Biochemist: The target is a DUF2442 domain-containing protein from Bacteroidota, possibly just one domain of it, and the binder is a nanobody.

Target: MNTLERTLSIINVSFKDNSTMILDLSNKRSVYIPLNEFPVIAALTSEERGDFEIIDDEYLSFLEIDEIYSLKELIG

Starting nanobody: QVQLQESGGGLVQAGGSLRLSCTVSGRTRSVKTVGWFRQAAGKGREFVAAMRWRSGTTYHTDSVKGRFTISKDSAKNTMYLQMNSLKPEDTAVYYCAHAYILNPETLEFLVRNWGQGTQVTVSS

Folding the sequences together gives this model.
Amino acid sequence: MNTLERTLSIINVSFKDNSTMILDLSNKRSVYIPLNEFPVIAALTSEERGDFEIIDDEYLSFLEIDEIYSLKELIG
Amino acid sequence: QVQLQESGGGLVQAGGSLRLSCTVSGRTRSVKTVGWFRQAAGKGREFVAAMRWRSGTTYHTDSVKGRFTISKDSAKNTMYLQMNSLKPEDTAVYYCAHAYILNPETLEFLVRNWGQGTQVTVSS
Repeated sequence: MNTLERTLSIINVSFKDNSTMILDLSNKRSVYIPLNEFPVIAALTSEERGDFEIIDDEYLSFLEIDEIYSLKELIG
Repeated sequence: QVQLQESGGGLVQAGGSLRLSCTVSGRTRSVKTVGWFRQAAGKGREFVAAMRWRSGTTYHTDSVKGRFTISKDSAKNTMYLQMNSLKPEDTAVYYCAHAYILNPETLEFLVRNWGQGTQVTVSS
């Protein structure tokens, strides 16, 4: 049975000052996430953090990281 | 884009062995996990085994643990599934898949793309 709830989506990801990850969401809001909450992402260089993919509007994947991150995991 | 080509399927008697191959080509730098799924006639695809491409960490569903071994040859960009002690219930089309691991403890995967499949038939 499919859920009737609206699906929140990742529209864009950006980074500020090597300290903050910004998620732009489909509800027109942005979430500011301290990078130190995600040590593996924080350990990437700025160039590596820019090499990402949004998968199925719900997952964030970085080329240099094996794990992918769900929106739920990111905004918690 | 990642392309997957399976080979090595065939007919074998129960108790026998087969080795499946999956050659990975295309944008291979982006490959995270490659694995094997199987589909018996009239059923959905089910997880069999997978490997994290860079680290070599492997995962197996309970029903094949101890009988199937996944490995790779990095020089050939080829993953193998060695299937020993085969049973009639292992009969299926086996698909190579490029996937992301969502939960390694529950063996949940997000499959990005599939190979064409190779038939394995185990006779009694």

How do the two sit together?

Structural biologist: All the structures and binding outcomes here are computed, not measured. Numbering runs sequentially along each chain. The nanobody's CDR3 covers a hydrophobic patch on the target's strands: Tyr100 lies against Ile55 and Ile68, Leu102 against Tyr59 and Ile68, and Leu110 against Tyr59. Its Arg112 rests on Ile55 and forms salt bridges with Glu53 and Asp56.

Lys32 in CDR1 hydrogen-bonds to the target backbone at Phe62, Leu63 and Ile65 and leans on Asp66. Arg54 in CDR2 bonds to the Leu63 backbone and pairs with Glu64.

Biochemist: What happens with R52S, Y100I and N103S together?

Structural biologist: Predicted affinity falls. The binder's Arg52, in CDR2, only grazes Asp66 and Glu67, and Asn103 has no steady partner, whereas Tyr100 covers two isoleucines. The variant has no reliable pose, so I cannot describe new contacts or single out a cause.

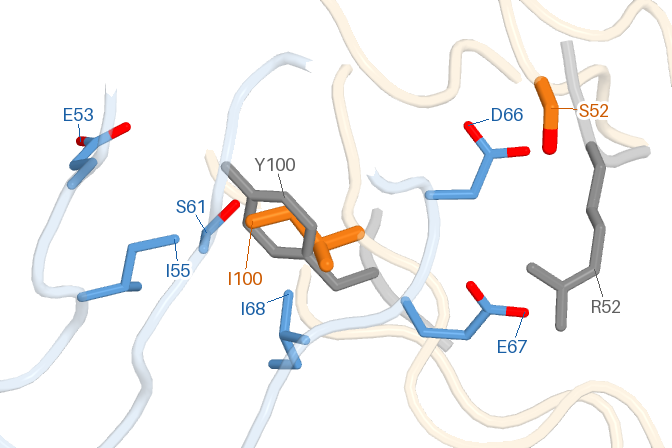
Y100I and R52S near target Ile55, Asp66, Glu67 and Ile68, with old side chains gray, new ones orange and target residues blue. Here and below, any dashes link polar atoms that lie close in one sampled model; a bond that most other predictions lack is treated as absent in the text.

Biochemist: And K32D, Y100G, I101M and R112K?

Structural biologist: That variant is predicted to bind far more weakly, again without a dependable pose. Ile101 merely brushes Ile68, but the other three positions all make real contacts. Aspartate cannot donate Lys32's hydrogen bonds and glycine leaves nothing to cover Ile55 and Ile68, so either could contribute.

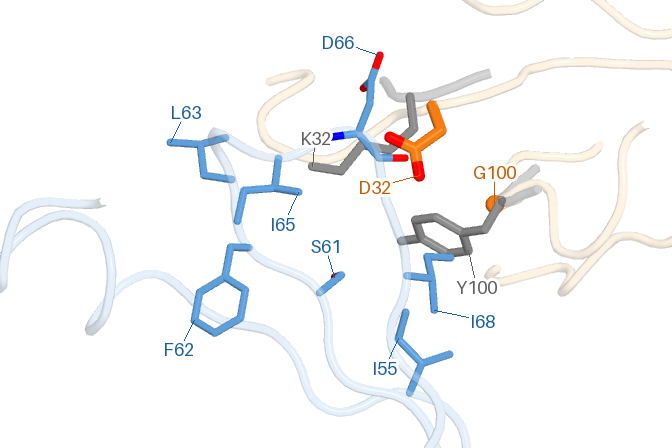
K32D and Y100G with target Ile55, Phe62, Leu63, Ile65, Asp66 and Ile68.

Biochemist: What does T28R do in CDR1?

Structural biologist: Predicted affinity is about the same. Neither side chain holds on to the target. The binder's neighboring Arg29 gains a salt bridge with Asp51 and a contact with Leu63, to no clear benefit, and the starting sequence remains the working design.

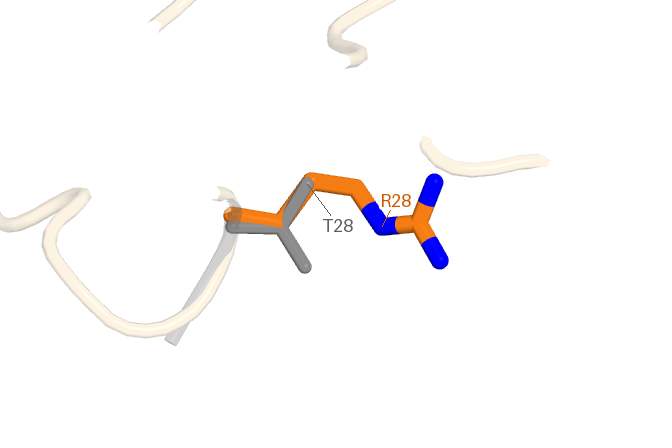
T28R, with no target residue close enough to draw.

Biochemist: Suppose K32S, Y100I, L102W and R112N come at once?

Structural biologist: The calculation strongly disfavors them and finds no trustworthy pose. Lys32's backbone bonds, Arg112's salt bridges and two contacts on the hydrophobic patch are all disturbed together, so the blame cannot be divided.

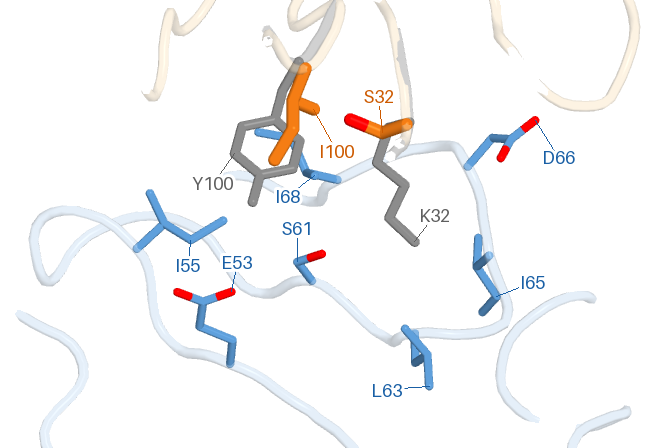
K32S and Y100I, laid onto the earlier design's pose, near target Ile55, Leu63, Ile65 and Ile68.

Biochemist: How about N103S alone?

Structural biologist: Predicted binding is essentially unchanged. This CDR3 position has no lasting target contact as either asparagine or serine, and the mutation is not kept.

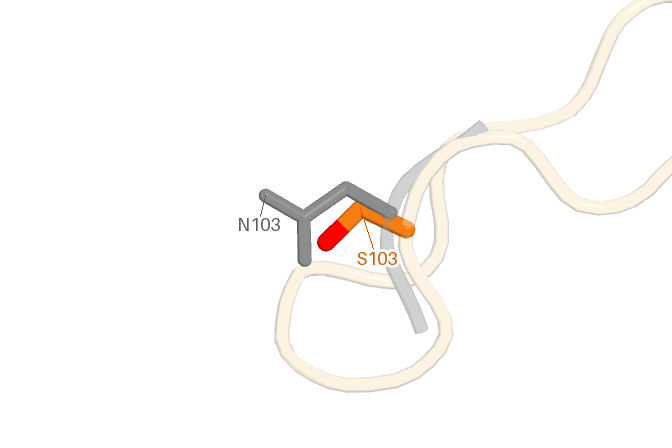
N103S, with no target residue in drawing range.

Biochemist: And R112Q?

Structural biologist: The calculation is indifferent. Neutral glutamine gives up the salt bridges to Glu53 and Asp56 and only skims Ile55. Those pairs seem dispensable in this design, perhaps because water competes well for surface charges. Arg112 stays.

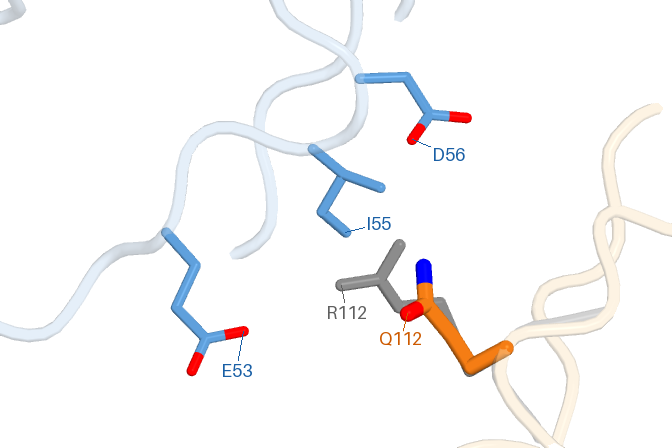
R112Q beside target Glu53, Ile55 and Asp56.

Biochemist: What comes of Y100L?

Structural biologist: It is predicted to bind more tightly and becomes the working design. Leucine keeps the contact with Ile68 but lets go of Ile55. Meanwhile the binder's Lys32 trades its backbone bond to Leu63 for a hydrogen bond to Ser61, and settles against Leu63 and Ile65. The gain may come from that reseating more than from the leucine's own contacts.

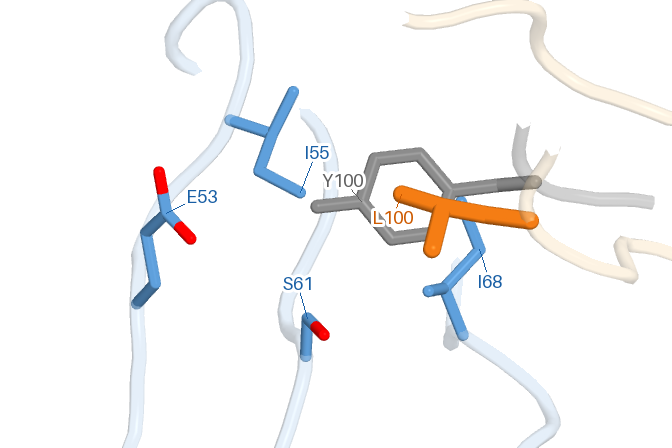
Y100L among target Glu53, Ile55, Ser61 and Ile68.

Biochemist: On that background, what about T28R, L102I and N103S?

Structural biologist: The trio is favored by the calculation, and all three are carried forward. Ile102 lies against Tyr59 and Ile68 just as leucine does, while positions 28 and 103 still lack steady partners. T28R and N103S were each neutral earlier, which hints at Ile102, but the background differs and the contacts offer no explanation.

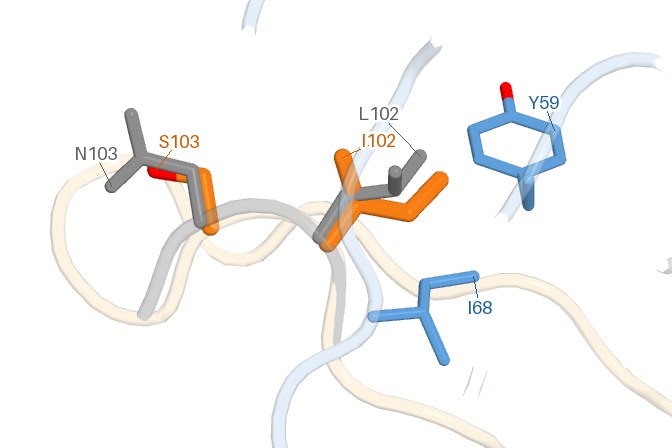
L102I and N103S with target Tyr59 and Ile68.

Biochemist: How do L100F, I102V, T106G and L110Y fare?

Structural biologist: Predicted affinity rises, and this becomes the working design. Phe100 reaches Ile55 as well as Ile68, Val102 retains Tyr59 and Ile68, and position 106 stays clear of the target. Leu110, by now touching Tyr59 and Ile68, gives way to a tyrosine that also covers Ile55 and Asp56 and hydrogen-bonds to Asp56. Broader coverage of the patch is a plausible reason, though this variant isolates no mutation.

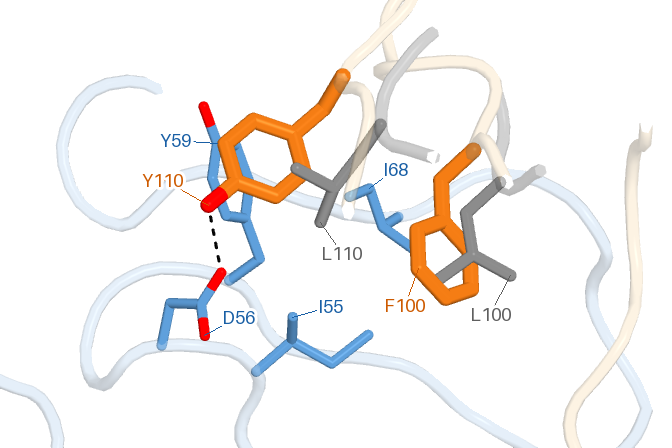
L110Y and L100F against target Ile55, Asp56, Tyr59 and Ile68.

Biochemist: What if Y110L reverses just one of those?

Structural biologist: Predicted affinity falls steeply. Leucine keeps only Tyr59, losing Ile55, Ile68 and both the packing and the hydrogen bond at Asp56. The binder's Arg112 picks up a salt bridge to Asp56, which does not compensate. Tyrosine stays, and it probably suits this spot because its ring covers hydrophobic side chains while it offers a polar group to the acidic edge.

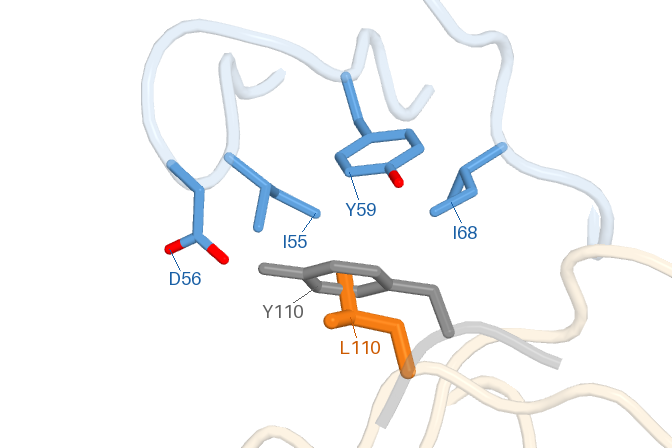
Y110L with target Ile55, Asp56, Tyr59 and Ile68.

Biochemist: And K32Q, P104N and Y110V?

Structural biologist: They are heavily disfavored by the calculation, and the binder shifts. Gln32 keeps Ser61 and Leu63 but loses the backbone bonds to Phe62 and Ile65, while Val110 touches only Ile55 and Asp56. Asn104 bonds to the Ile68 backbone, where proline just brushes Glu73.

In CDR2, Arg52 and Ser55 gain bonds to Asp66, but Arg52 loses its salt bridge with Glu67 and Arg54 its bond to Leu63. Phe100 also leaves Ile68. The new hydrogen bonds apparently cannot replace so much.

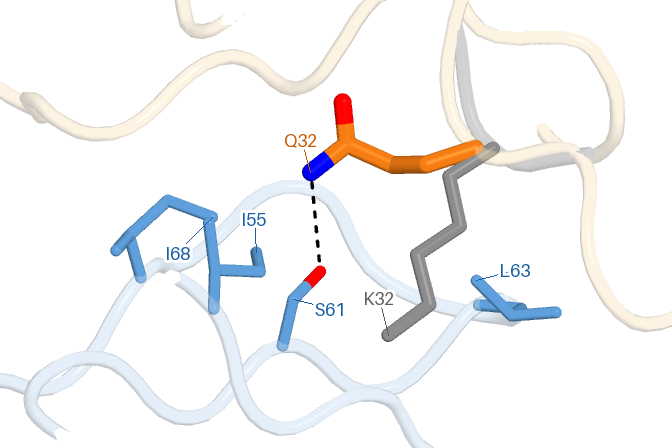
K32Q, with the old binder laid onto the new pose, near target Ile55, Ser61, Leu63 and Ile68.

Biochemist: What is the effect of E105G?

Structural biologist: The variant is predicted to bind more tightly, so Gly105 joins the working design. Neither residue has a steady target contact, which leaves the gain unexplained by direct interactions. Removing a negative charge near an acidic surface might help, or glycine might let CDR3 bend more easily.

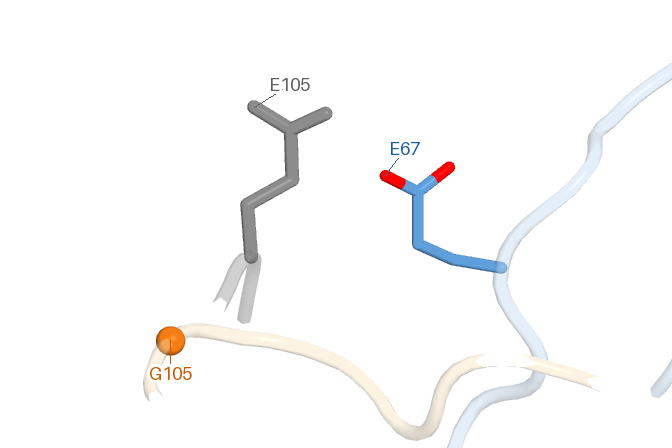
E105G near target Glu67.

Biochemist: What about R54S, I101V, S103D and R112K?

Structural biologist: Predicted affinity drops sharply. In the working design, Ser103 now lies against Glu67 and Tyr69, hydrogen-bonds to Glu73 in a target helix, and pairs backbone to backbone with Ile68. Asp103 does none of this, possibly because the glutamates repel it. Ser54 loses Leu63 and Glu64 and hardly reaches Asp66.

Val101 preserves isoleucine's contact with Glu67 and backbone bond to Ile68, and Lys112 pairs with Asp56 instead of Glu53. The binder's Lys32, Val102 and Tyr110 each lose some packing too, so no single mutation can be blamed.

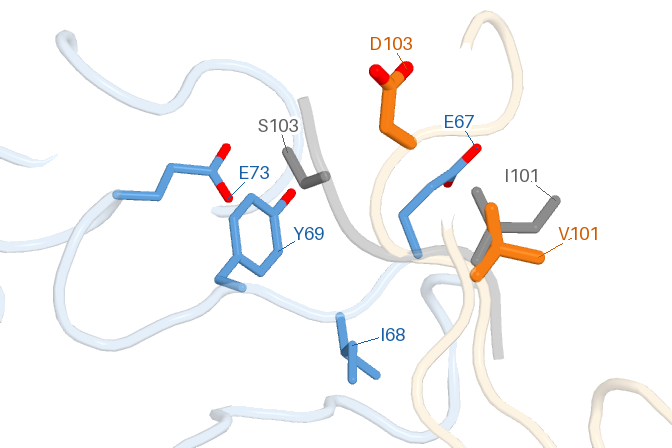
I101V and S103D with target Glu67, Ile68, Tyr69 and Glu73.

Biochemist: And P104V by itself?

Structural biologist: It is predicted to bind more weakly. Proline, which now rests on Glu73, and valine make the same contact, so the contacts do not account for it. Proline's ring restricts the backbone and may hold this stretch of CDR3 in shape. It is retained.

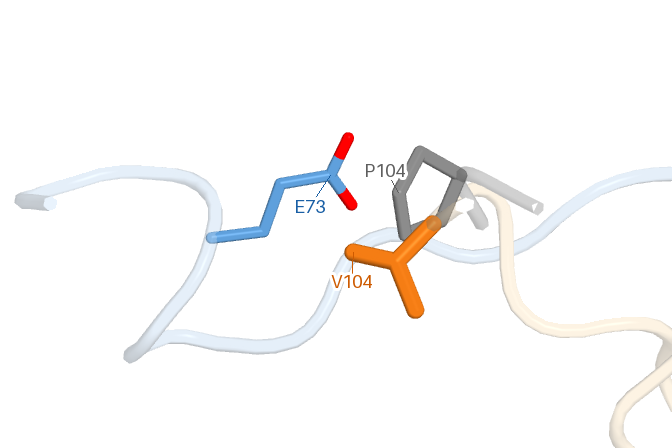
P104V beside target Glu73.

Biochemist: What does K32E do?

Structural biologist: The calculation disfavors it by a wide margin. Lysine bonds to Ser61 and the backbone of Phe62 and Ile65 while lying along Leu63, Ile65 and Asp66, and glutamate keeps none of that. The pose moves: Arg29 takes Glu53 from Arg112, Arg52 leans on Asp66, and Tyr110 leaves Ile55. I infer that this acidic loop needs a positive hydrogen-bond donor for its backbone oxygens.

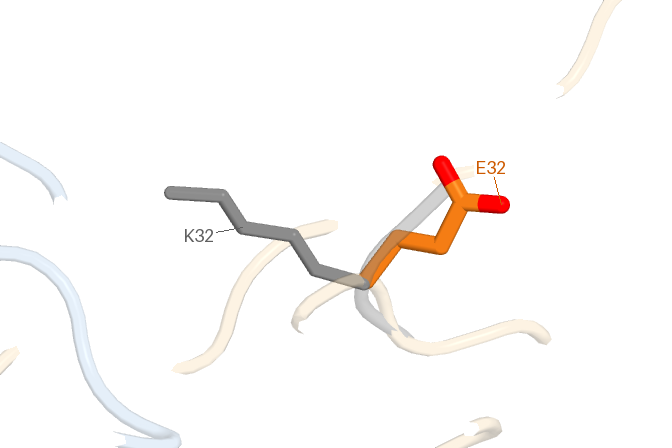
K32E, with the old binder laid onto the new pose and no target residue near enough to draw.

Biochemist: How about R54D, S103K, Y110V and R112E?

Structural biologist: That combination is predicted to bind much more weakly. Asp54 loses Leu63 and Glu64 and sits near the like charge of Asp66, while Glu112 loses Glu53. Lys103 keeps serine's packing and backbone bond but not the bond to Glu73, and Val110 holds only Tyr59 and Ile68. Lys32 also slips from Ser61 and Ile65. New salt bridges from the binder's Arg28 to Glu53 and Arg29 to Asp51 do not rescue it. Charge repulsion and lost coverage may both contribute.

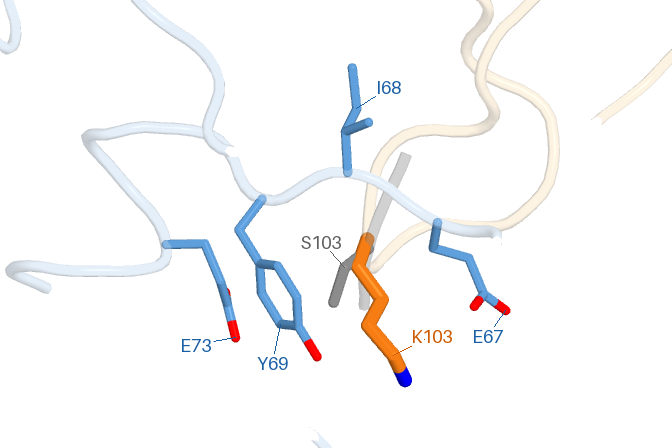
S103K with target Glu67, Ile68, Tyr69 and Glu73.

Biochemist: And F100Y?

Structural biologist: Predicted affinity holds roughly level, and Phe100 stays. Both rings cover Ile55 and Ile68, although Lys32 loses its contact with Ile65. The hydroxyl seems tolerated here, so the earlier gain from Y100L is unlikely to reflect a general penalty on tyrosine.

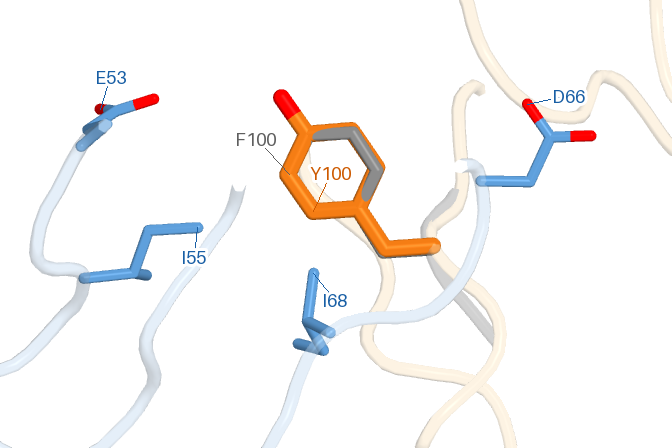
F100Y near target Glu53, Ile55, Asp66 and Ile68.

Biochemist: What happens with R112L?

Structural biologist: Predicted affinity falls. Arginine pairs with Glu53, whereas leucine finds no steady partner. Since glutamine was tolerated in the starting design, either the salt bridge matters more now or this acidic edge simply prefers a polar side chain. Arg112 is kept.

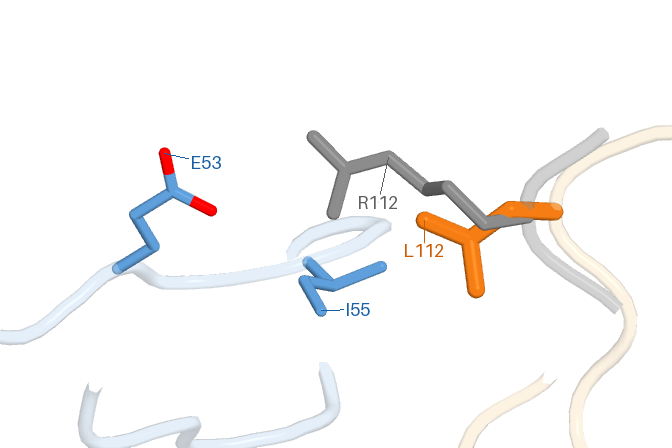
R112L beside target Glu53 and Ile55.

Biochemist: Which design comes out best overall?

Structural biologist: The working design reached with E105G. It has a confidently modelled interface and is predicted to bind far more tightly than the start, from which it differs by T28R, Y100F, L102V, N103S, E105G, T106G and L110Y.

Final nanobody: QVQLQESGGGLVQAGGSLRLSCTVSGRRRSVKTVGWFRQAAGKGREFVAAMRWRSGTTYHTDSVKGRFTISKDSAKNTMYLQMNSLKPEDTAVYYCAHAFIVSPGGLEFYVRNWGQGTQVTVSS

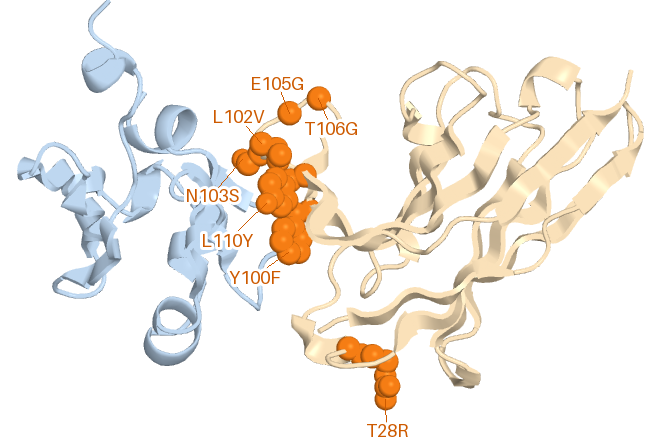
The whole final complex, with the target pale blue, the binder pale orange and side chains that differ from the start as orange spheres.

Biochemist: So what does this target want from a binder?

Structural biologist: The predictions favor hydrophobic cover for the target's Ile55, Tyr59 and Ile68, with positive or polar groups around it. The best-supported binder residues are Tyr110, which spans the patch and bonds to Asp56, and Lys32, which grips the stretch from Ser61 to Asp66. Position 100 accepts phenylalanine or tyrosine, with leucine favored in an earlier background, and position 102 carries an aliphatic side chain.

The backbones of Ile101 and Ser103 pair with Ile68, and Ser103 also bonds to Glu73. The calculation prefers proline to valine at 104, and glycine to glutamate at 105. Arg52, Arg54 and Arg112 meet the target's acidic side chains, though the first two are only changed alongside other mutations.

The predictions argue against an acid at 32, shrinking Tyr110 to an aliphatic residue, and leucine at 112. Acids at 54, 103 and 112 also look best avoided, though that evidence comes only from combined mutations.